Biochemist: Our target is a thioredoxin family protein from Flavobacterium, possibly a single domain of it, and the binder is a nanobody.

Target sequence: MKKWAILCFLLVSPIIQAQTWNKDLHEAEKLAASEGKLVLLLFSVPDECDRCLQLEKNVFGSPEFLAYAKDKFILAKPDFSAAASFETKADNLLIVEKYNKDGFFPLVVILDKSRVLGAVGIYNGETPGQYVQSLKSIAGK

Starting nanobody: QVQLQESGGGLVQAGGSLRLSCAASGSLRGYSFTTWYRQAPGKQREWVATMLTPSFIAYASSVEGRFTLSRDNAKNTVYLQMNSLKPEDTAVYYCNLRFGGVKYWGQGTQVTVSS

Backbone model:
Amino acid sequence: MKKWAILCFLLVSPIIQAQTWNKDLHEAEKLAASEGKLVLLLFSVPDECDRCLQLEKNVFGSPEFLAYAKDKFILAKPDFSAAASFETKADNLLIVEKYNKDGFFPLVVILDKSRVLGAVGIYNGETPGQYVQSLKSIAGK
Amino acid sequence: QVQLQESGGGLVQAGGSLRLSCAASGSLRGYSFTTWYRQAPGKQREWVATMLTPSFIAYASSVEGRFTLSRDNAKNTVYLQMNSLKPEDTAVYYCNLRFGGVKYWGQGTQVTVSS
Repeated sequence: MKKWAILCFLLVSPIIQAQTWNKDLHEAEKLAASEGKLVLLLFSVPDECDRCLQLEKNVFGSPEFLAYAKDKFILAKPDFSAAASFETKADNLLIVEKYNKDGFFPLVVILDKSRVLGAVGIYNGETPGQYVQSLKSIAGK
Repeated sequence: QVQLQESGGGLVQAGGSLRLSCAASGSLRGYSFTTWYRQAPGKQREWVATMLTPSFIAYASSVEGRFTLSRDNAKNTVYLQMNSLKPEDTAVYYCNLRFGGVKYWGQGTQVTVSS
């Protein structure tokens, strides 16, 4: 008697780990406290700001940044999209007024809980390594 | 150097409409965004609306649904369309531009809404 072996192909999709950017700063701060990490708060409007787009593509997508950031930061980027609710838009403008009073875009602010450790301002085309060195000067090795 | 000029204020009856303009002159290279504030006599300055981008516009709850921001890039001008005006909208309206880490202010334009 021939035994029919049913070969089940398990579809194992590779999980592409995207850079996780929290839209909610309060949730990012809670997560950072629980993991013993800092918060990297990014102010960016890449659809309207060329320097914002260049920073996100060239630095925040780089292996150098991802390797440094994974053990140091919870990443936060407030939602400035059209889809945000009325209340979310107002709340995110309050975050701008609190941490980005002068309205720099892009701006990176490093937080320990709610305390500002420092900021990295206008992106001028620094390499990923140069940018990470600026982050280390604020947040440590 | 950037200069702002508000215009479009005036006297209007309750229920009427006005359109304020905030025109920027000078060199405007790069990202900027515009906020409207207002100040009634004896009151603190009040946030009215912000256009962070053409697709991210936020309004104070007191004006939401009645006021609309828009932008004309060719003229470097932001407009505040004010409909269904109420006496409590009476104030001097100021536009504020944030550009290159600097806040620029206009001189203000008076809006008076009579009952």

How does it sit?

Structural biologist: All structures and outcomes here are computed predictions, untested by experiment. Numbering each chain sequentially, the nanobody's CDR1 residues Tyr31 and Phe33 meet target loops around Phe105. CDR2 stretches from the target's Glu48 past Phe80 to helical Lys89 and Leu93. Binder Arg71 and Arg98 form salt bridges with target Glu48 and Glu97, respectively.

Biochemist: What happens with Tyr31→Phe, Pro54→Ser and Ala58→Val together?

Structural biologist: A predicted gain, so this design becomes the parent. Phe31 keeps tyrosine's contacts with target Val45, Glu48, Cys49 and Phe105. In CDR2, Ser54 hydrogen-bonds to Glu48, which proline merely touched, and Val58 adds target Ala90 to Lys89 and Leu93. Binder Arg98 gains a hydrogen bond to the target's Lys101 backbone, while Phe56 leaves Leu93. No single swap can take the credit.

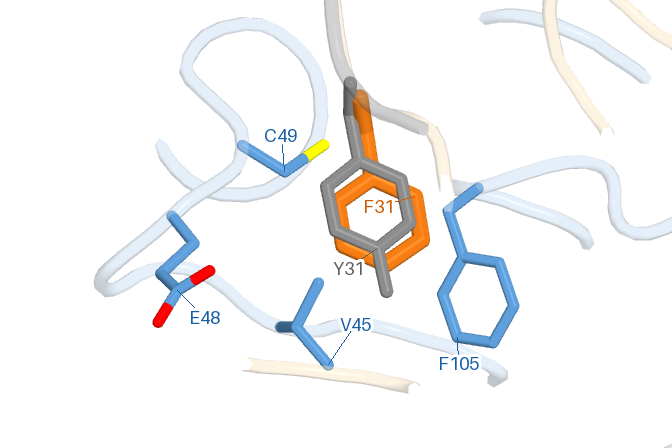
Tyr31→Phe, old side chain gray and new orange, with target Val45, Glu48, Cys49 and Phe105 in blue. Throughout, dashed lines are the polar contacts of just the one model drawn; the text counts only contacts that most of the models share.

Biochemist: And Phe56→Arg in CDR2?

Structural biologist: It is expected to hurt badly. The ring lay against target Phe80 and Lys89; with arginine, the nanobody cannot be placed reliably. A positive charge probably suits neither the aromatic neighbor nor the lysine.

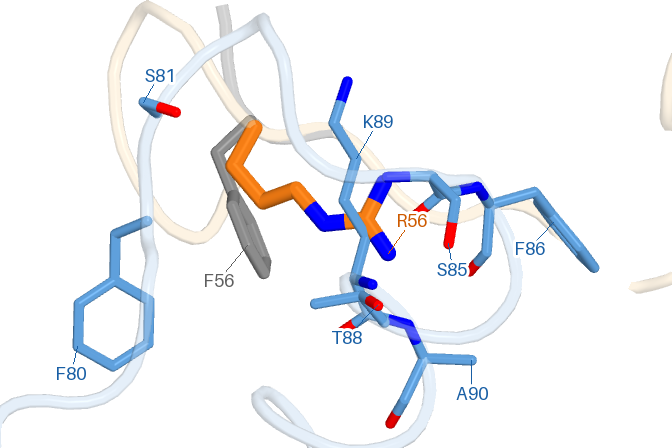
Phe56→Arg laid onto the parent's pose, near target Phe80, Phe86, Lys89 and Ala90.

Biochemist: How does Phe33→Trp fare?

Structural biologist: Far inferior by the score. Tryptophan retains target Gly103 and Phe105 and adds Val96, so the contacts don't explain it. Perhaps the larger ring fits awkwardly.

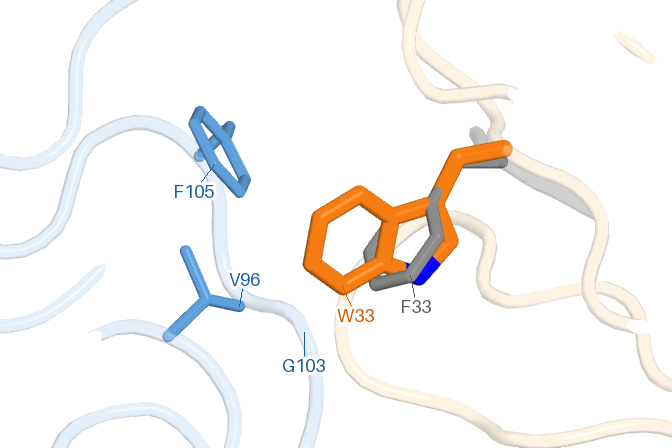
Phe33→Trp with target Val96, Gly103 and Phe105.

Biochemist: What about Arg98→Glu in CDR3?

Structural biologist: The predicted effect is strongly negative. Arginine paired with target Glu97 and bonded to the Lys101 backbone. Glutamate can do neither and would likely repel Glu97; no dependable pose emerges.

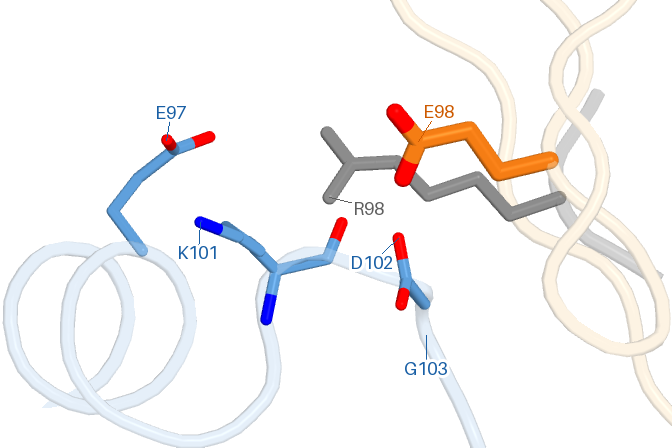
Arg98→Glu with target Glu97, Lys101, Asp102 and Gly103.

Biochemist: Staying in CDR3, Gly101→Leu?

Structural biologist: A large predicted loss. Glycine only grazed target Asp102 and Phe104, yet leucine leaves the docking uncertain. The loop may need glycine's flexibility or small size.

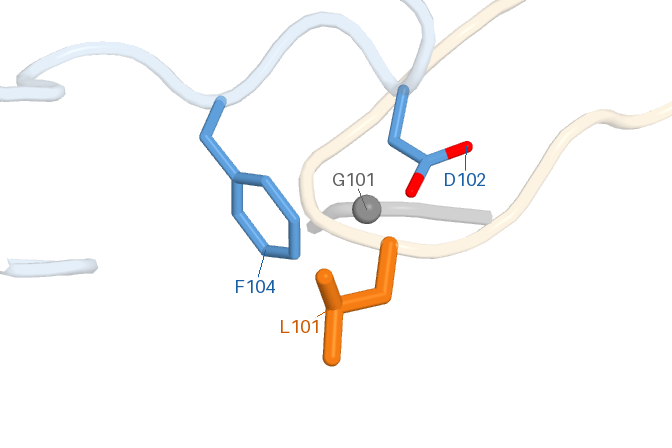
Gly101→Leu laid onto the parent's pose, beside target Asp102 and Phe104.

Biochemist: Suppose we combine Phe31→Val, Thr53→Ala and Gly101→Glu.

Structural biologist: That design is far inferior to the parent by the score, and its placement is unreliable. The first two swaps shrink side chains that covered target Val45 and Glu48, and the third puts an acid near target Asp102. Any could be responsible.

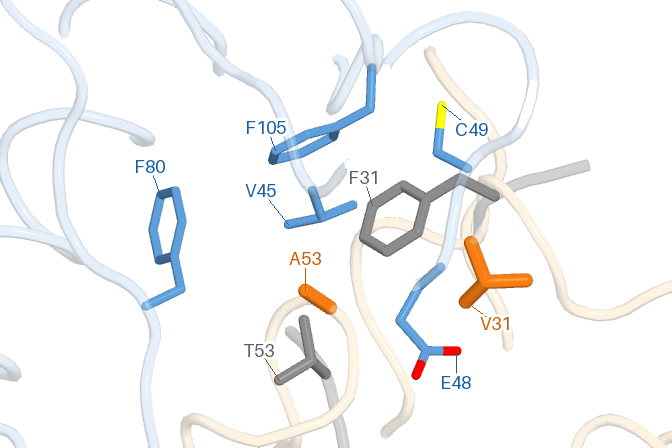
Phe31→Val and Thr53→Ala with target Val45, Glu48, Cys49 and Phe105.

Biochemist: And Phe31→Tyr with Thr53→Lys and Tyr59→Thr?

Structural biologist: Together they are expected to hurt greatly. Lys53 still meets target Val45 and Glu48, and position 59 still brushes target Phe86, but Tyr31 makes no consistent contact. Binder Ser55 trades target Ala82 and Lys89 for Glu48. Tyrosine sat well in the starting design, so the accompanying swaps may be dislodging it.

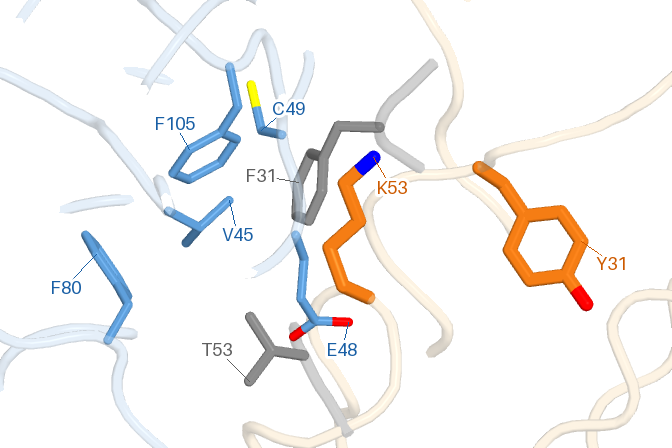
Thr53→Lys and Phe31→Tyr with target Val45, Glu48, Cys49 and Phe105.

Biochemist: What does Val58→Tyr do?

Structural biologist: Its predicted effect is sharply negative, with no trustworthy pose. Valine nestled against target Lys89, Ala90 and Leu93. Alanine fitted too, suggesting that this helix face leaves too little room for tyrosine.

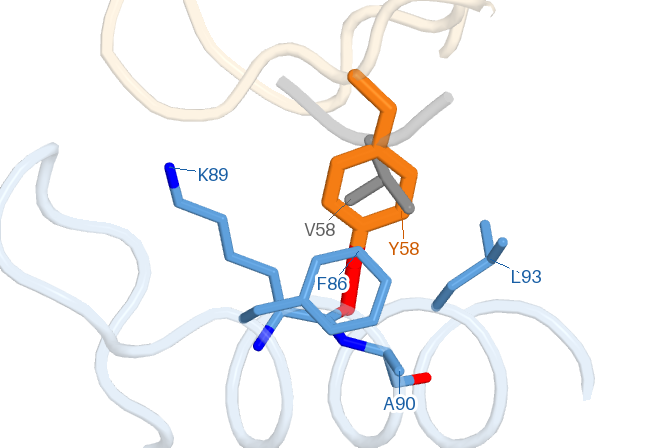
Val58→Tyr with target Phe86, Lys89, Ala90 and Leu93.

Biochemist: How about Phe31→Arg?

Structural biologist: A heavy predicted loss. Arginine abandons the ring's whole patch and just skims target Phe104. Binder Phe33 slips off Phe105, and Ser54 loses a hydrogen bond to Glu48. Despite that nearby acid, the patch seems to prefer a ring to a positive charge.

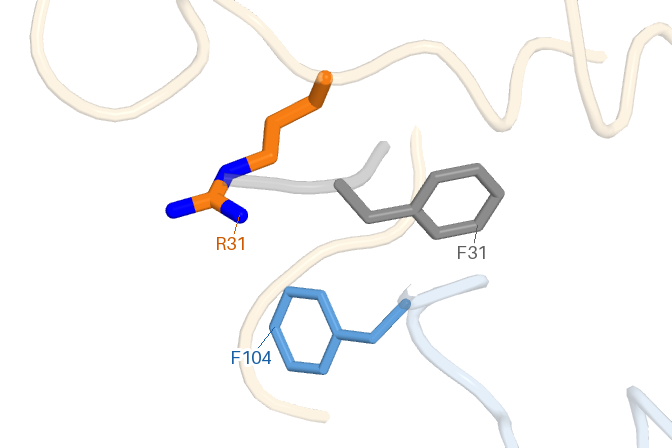
Phe31→Arg near target Phe104, with the parent laid onto the new pose.

Biochemist: What comes of Phe31→Trp, Phe33→Asp and Gly100→Asp?

Structural biologist: The score makes this design far inferior. Trp31 preserves phenylalanine's contacts, and Asp100 gains a salt bridge with target Arg51, but Asp33 loses Phe105 and hardly reaches Gly103. Exchanging that ring for a charge is a plausible cause, though it isn't isolated.

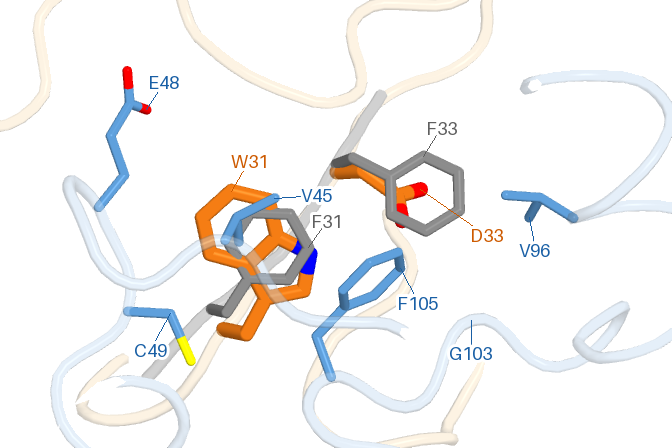
Phe31→Trp and Phe33→Asp with target Val45, Glu48, Cys49, Gly103 and Phe105.

Biochemist: And Phe31→Ile, Thr50→Ile and Tyr59→Asp?

Structural biologist: The predicted effect is very negative. Ile50 stays on target Leu93 and Asp59 remains marginal at Phe86, but Ile31 finds no lasting partner. Binder Ser54 and Ser55 each lose a hydrogen bond, though Thr53 gains one. The missing ring may matter, but the swaps can't be separated.

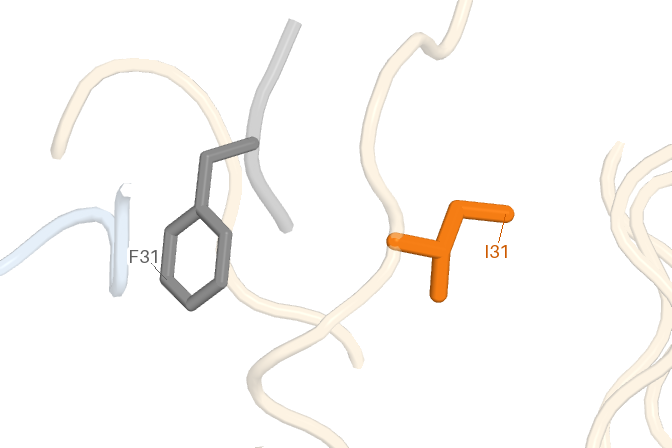
Phe31→Ile with the parent laid onto the new pose and no target residue close enough to draw.

Biochemist: What about Phe31→Val alone?

Structural biologist: Even alone, it is expected to hurt considerably. Valine keeps target Cys49 and Phe105 but gives up Val45 and Glu48. Being hydrophobic is apparently not enough without the reach to span the patch.

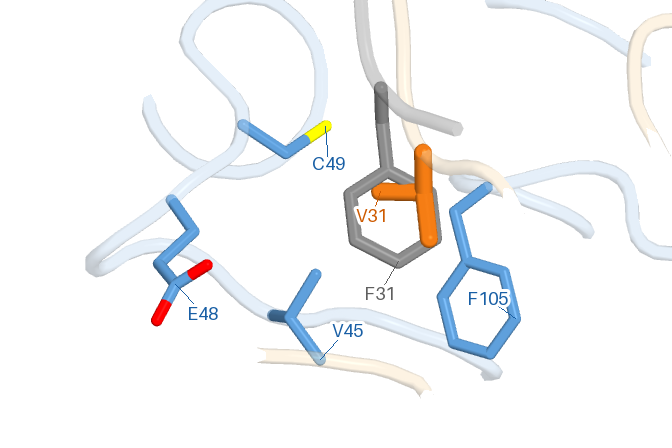
Phe31→Val with target Val45, Glu48, Cys49 and Phe105.

Biochemist: And Thr50→Ser in CDR2?

Structural biologist: A large loss is predicted. Serine still touches target Leu93, but binder Phe31 and Thr53 leave Glu48, and Phe33 moves from Phe105 to Val96. Threonine's methyl group may help seat the whole interface.

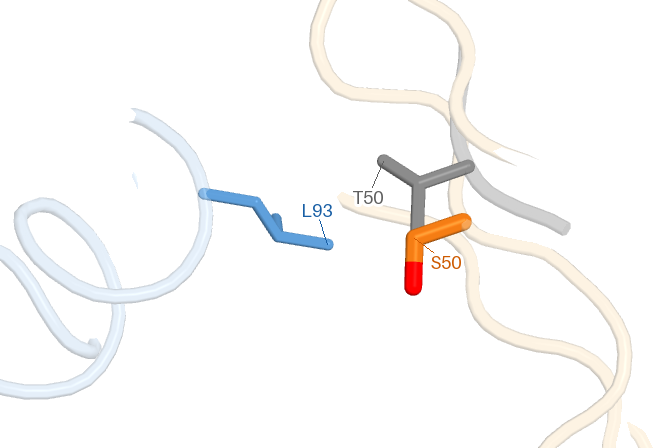
Thr50→Ser with target Leu93.

Biochemist: How does Gly100→Asn do in CDR3?

Structural biologist: It is superior by the score and becomes the parent, carrying Phe31, Ser54 and Val58 along. Glycine scarcely met target Phe104, whereas asparagine rests against Ile122. A modest neutral side chain probably extends the interface at its edge.

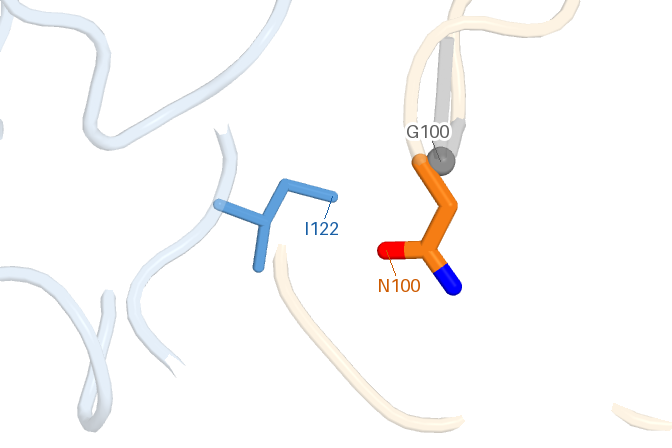
Gly100→Asn with target Ile122.

Biochemist: What about Thr53→Ser, Ser55→Leu and Gly101→His?

Structural biologist: They bring a steep predicted loss, and the pose becomes doubtful. Thr53 lay against target Val45 and Glu48, Ser55 touched Ala82 and made a backbone hydrogen bond to Lys89, and Gly101 skirted Asp102 through Phe104. Histidine may crowd that loop, as leucine might have, but the blame can't be assigned.

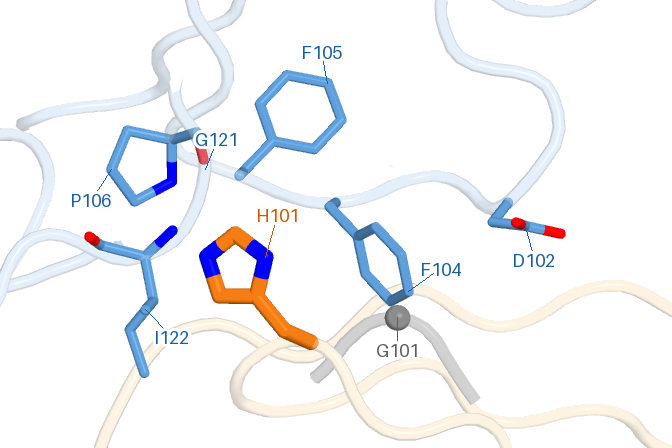
Gly101→His with target Asp102, Phe104, Phe105 and Ile122.

Biochemist: Which design is best overall?

Structural biologist: The one with Tyr31→Phe, Pro54→Ser, Ala58→Val and Gly100→Asn. It is far superior to the start by the score, and its interface is confidently modelled.

Final nanobody: QVQLQESGGGLVQAGGSLRLSCAASGSLRGFSFTTWYRQAPGKQREWVATMLTSSFIVYASSVEGRFTLSRDNAKNTVYLQMNSLKPEDTAVYYCNLRFNGVKYWGQGTQVTVSS

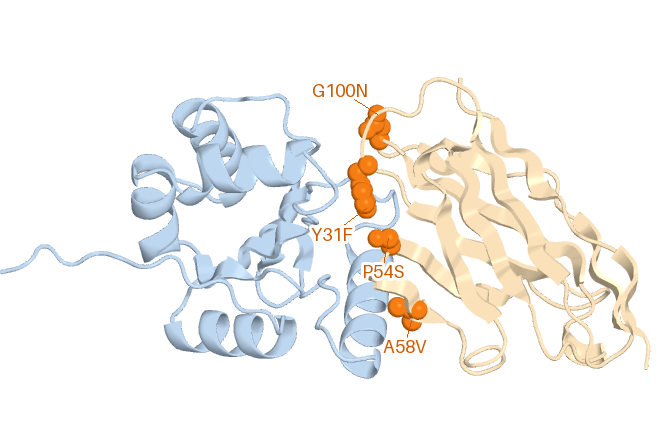
The final complex, target pale blue and binder pale orange, with side chains that differ from the start as orange spheres.

Biochemist: So what does this target want from a binder?

Structural biologist: The predictions favor phenylalanines at binder positions 31, 33 and 56, covering the target's Val45, Cys49, Phe105 and Phe80, supported by Leu52. Against the helix bearing Leu93, they favor compact Thr50 and Val58. Target Glu48 is served by binder Thr53, hydrogen-bonding Ser54 and positively charged Arg71, and target Glu97 by Arg98. In CDR3, they favor asparagine at 100 and glycine at 101.

They disfavor arginine at 31 or 56, shrinking 31 or 50, bulkier residues at 33, 58 or 101, and reversing the charge at 98. Positions 53, 54, 55 and 59 change only in combinations, so their preferences are less certain, as is the separate worth of Phe31 over tyrosine or Val58 over alanine.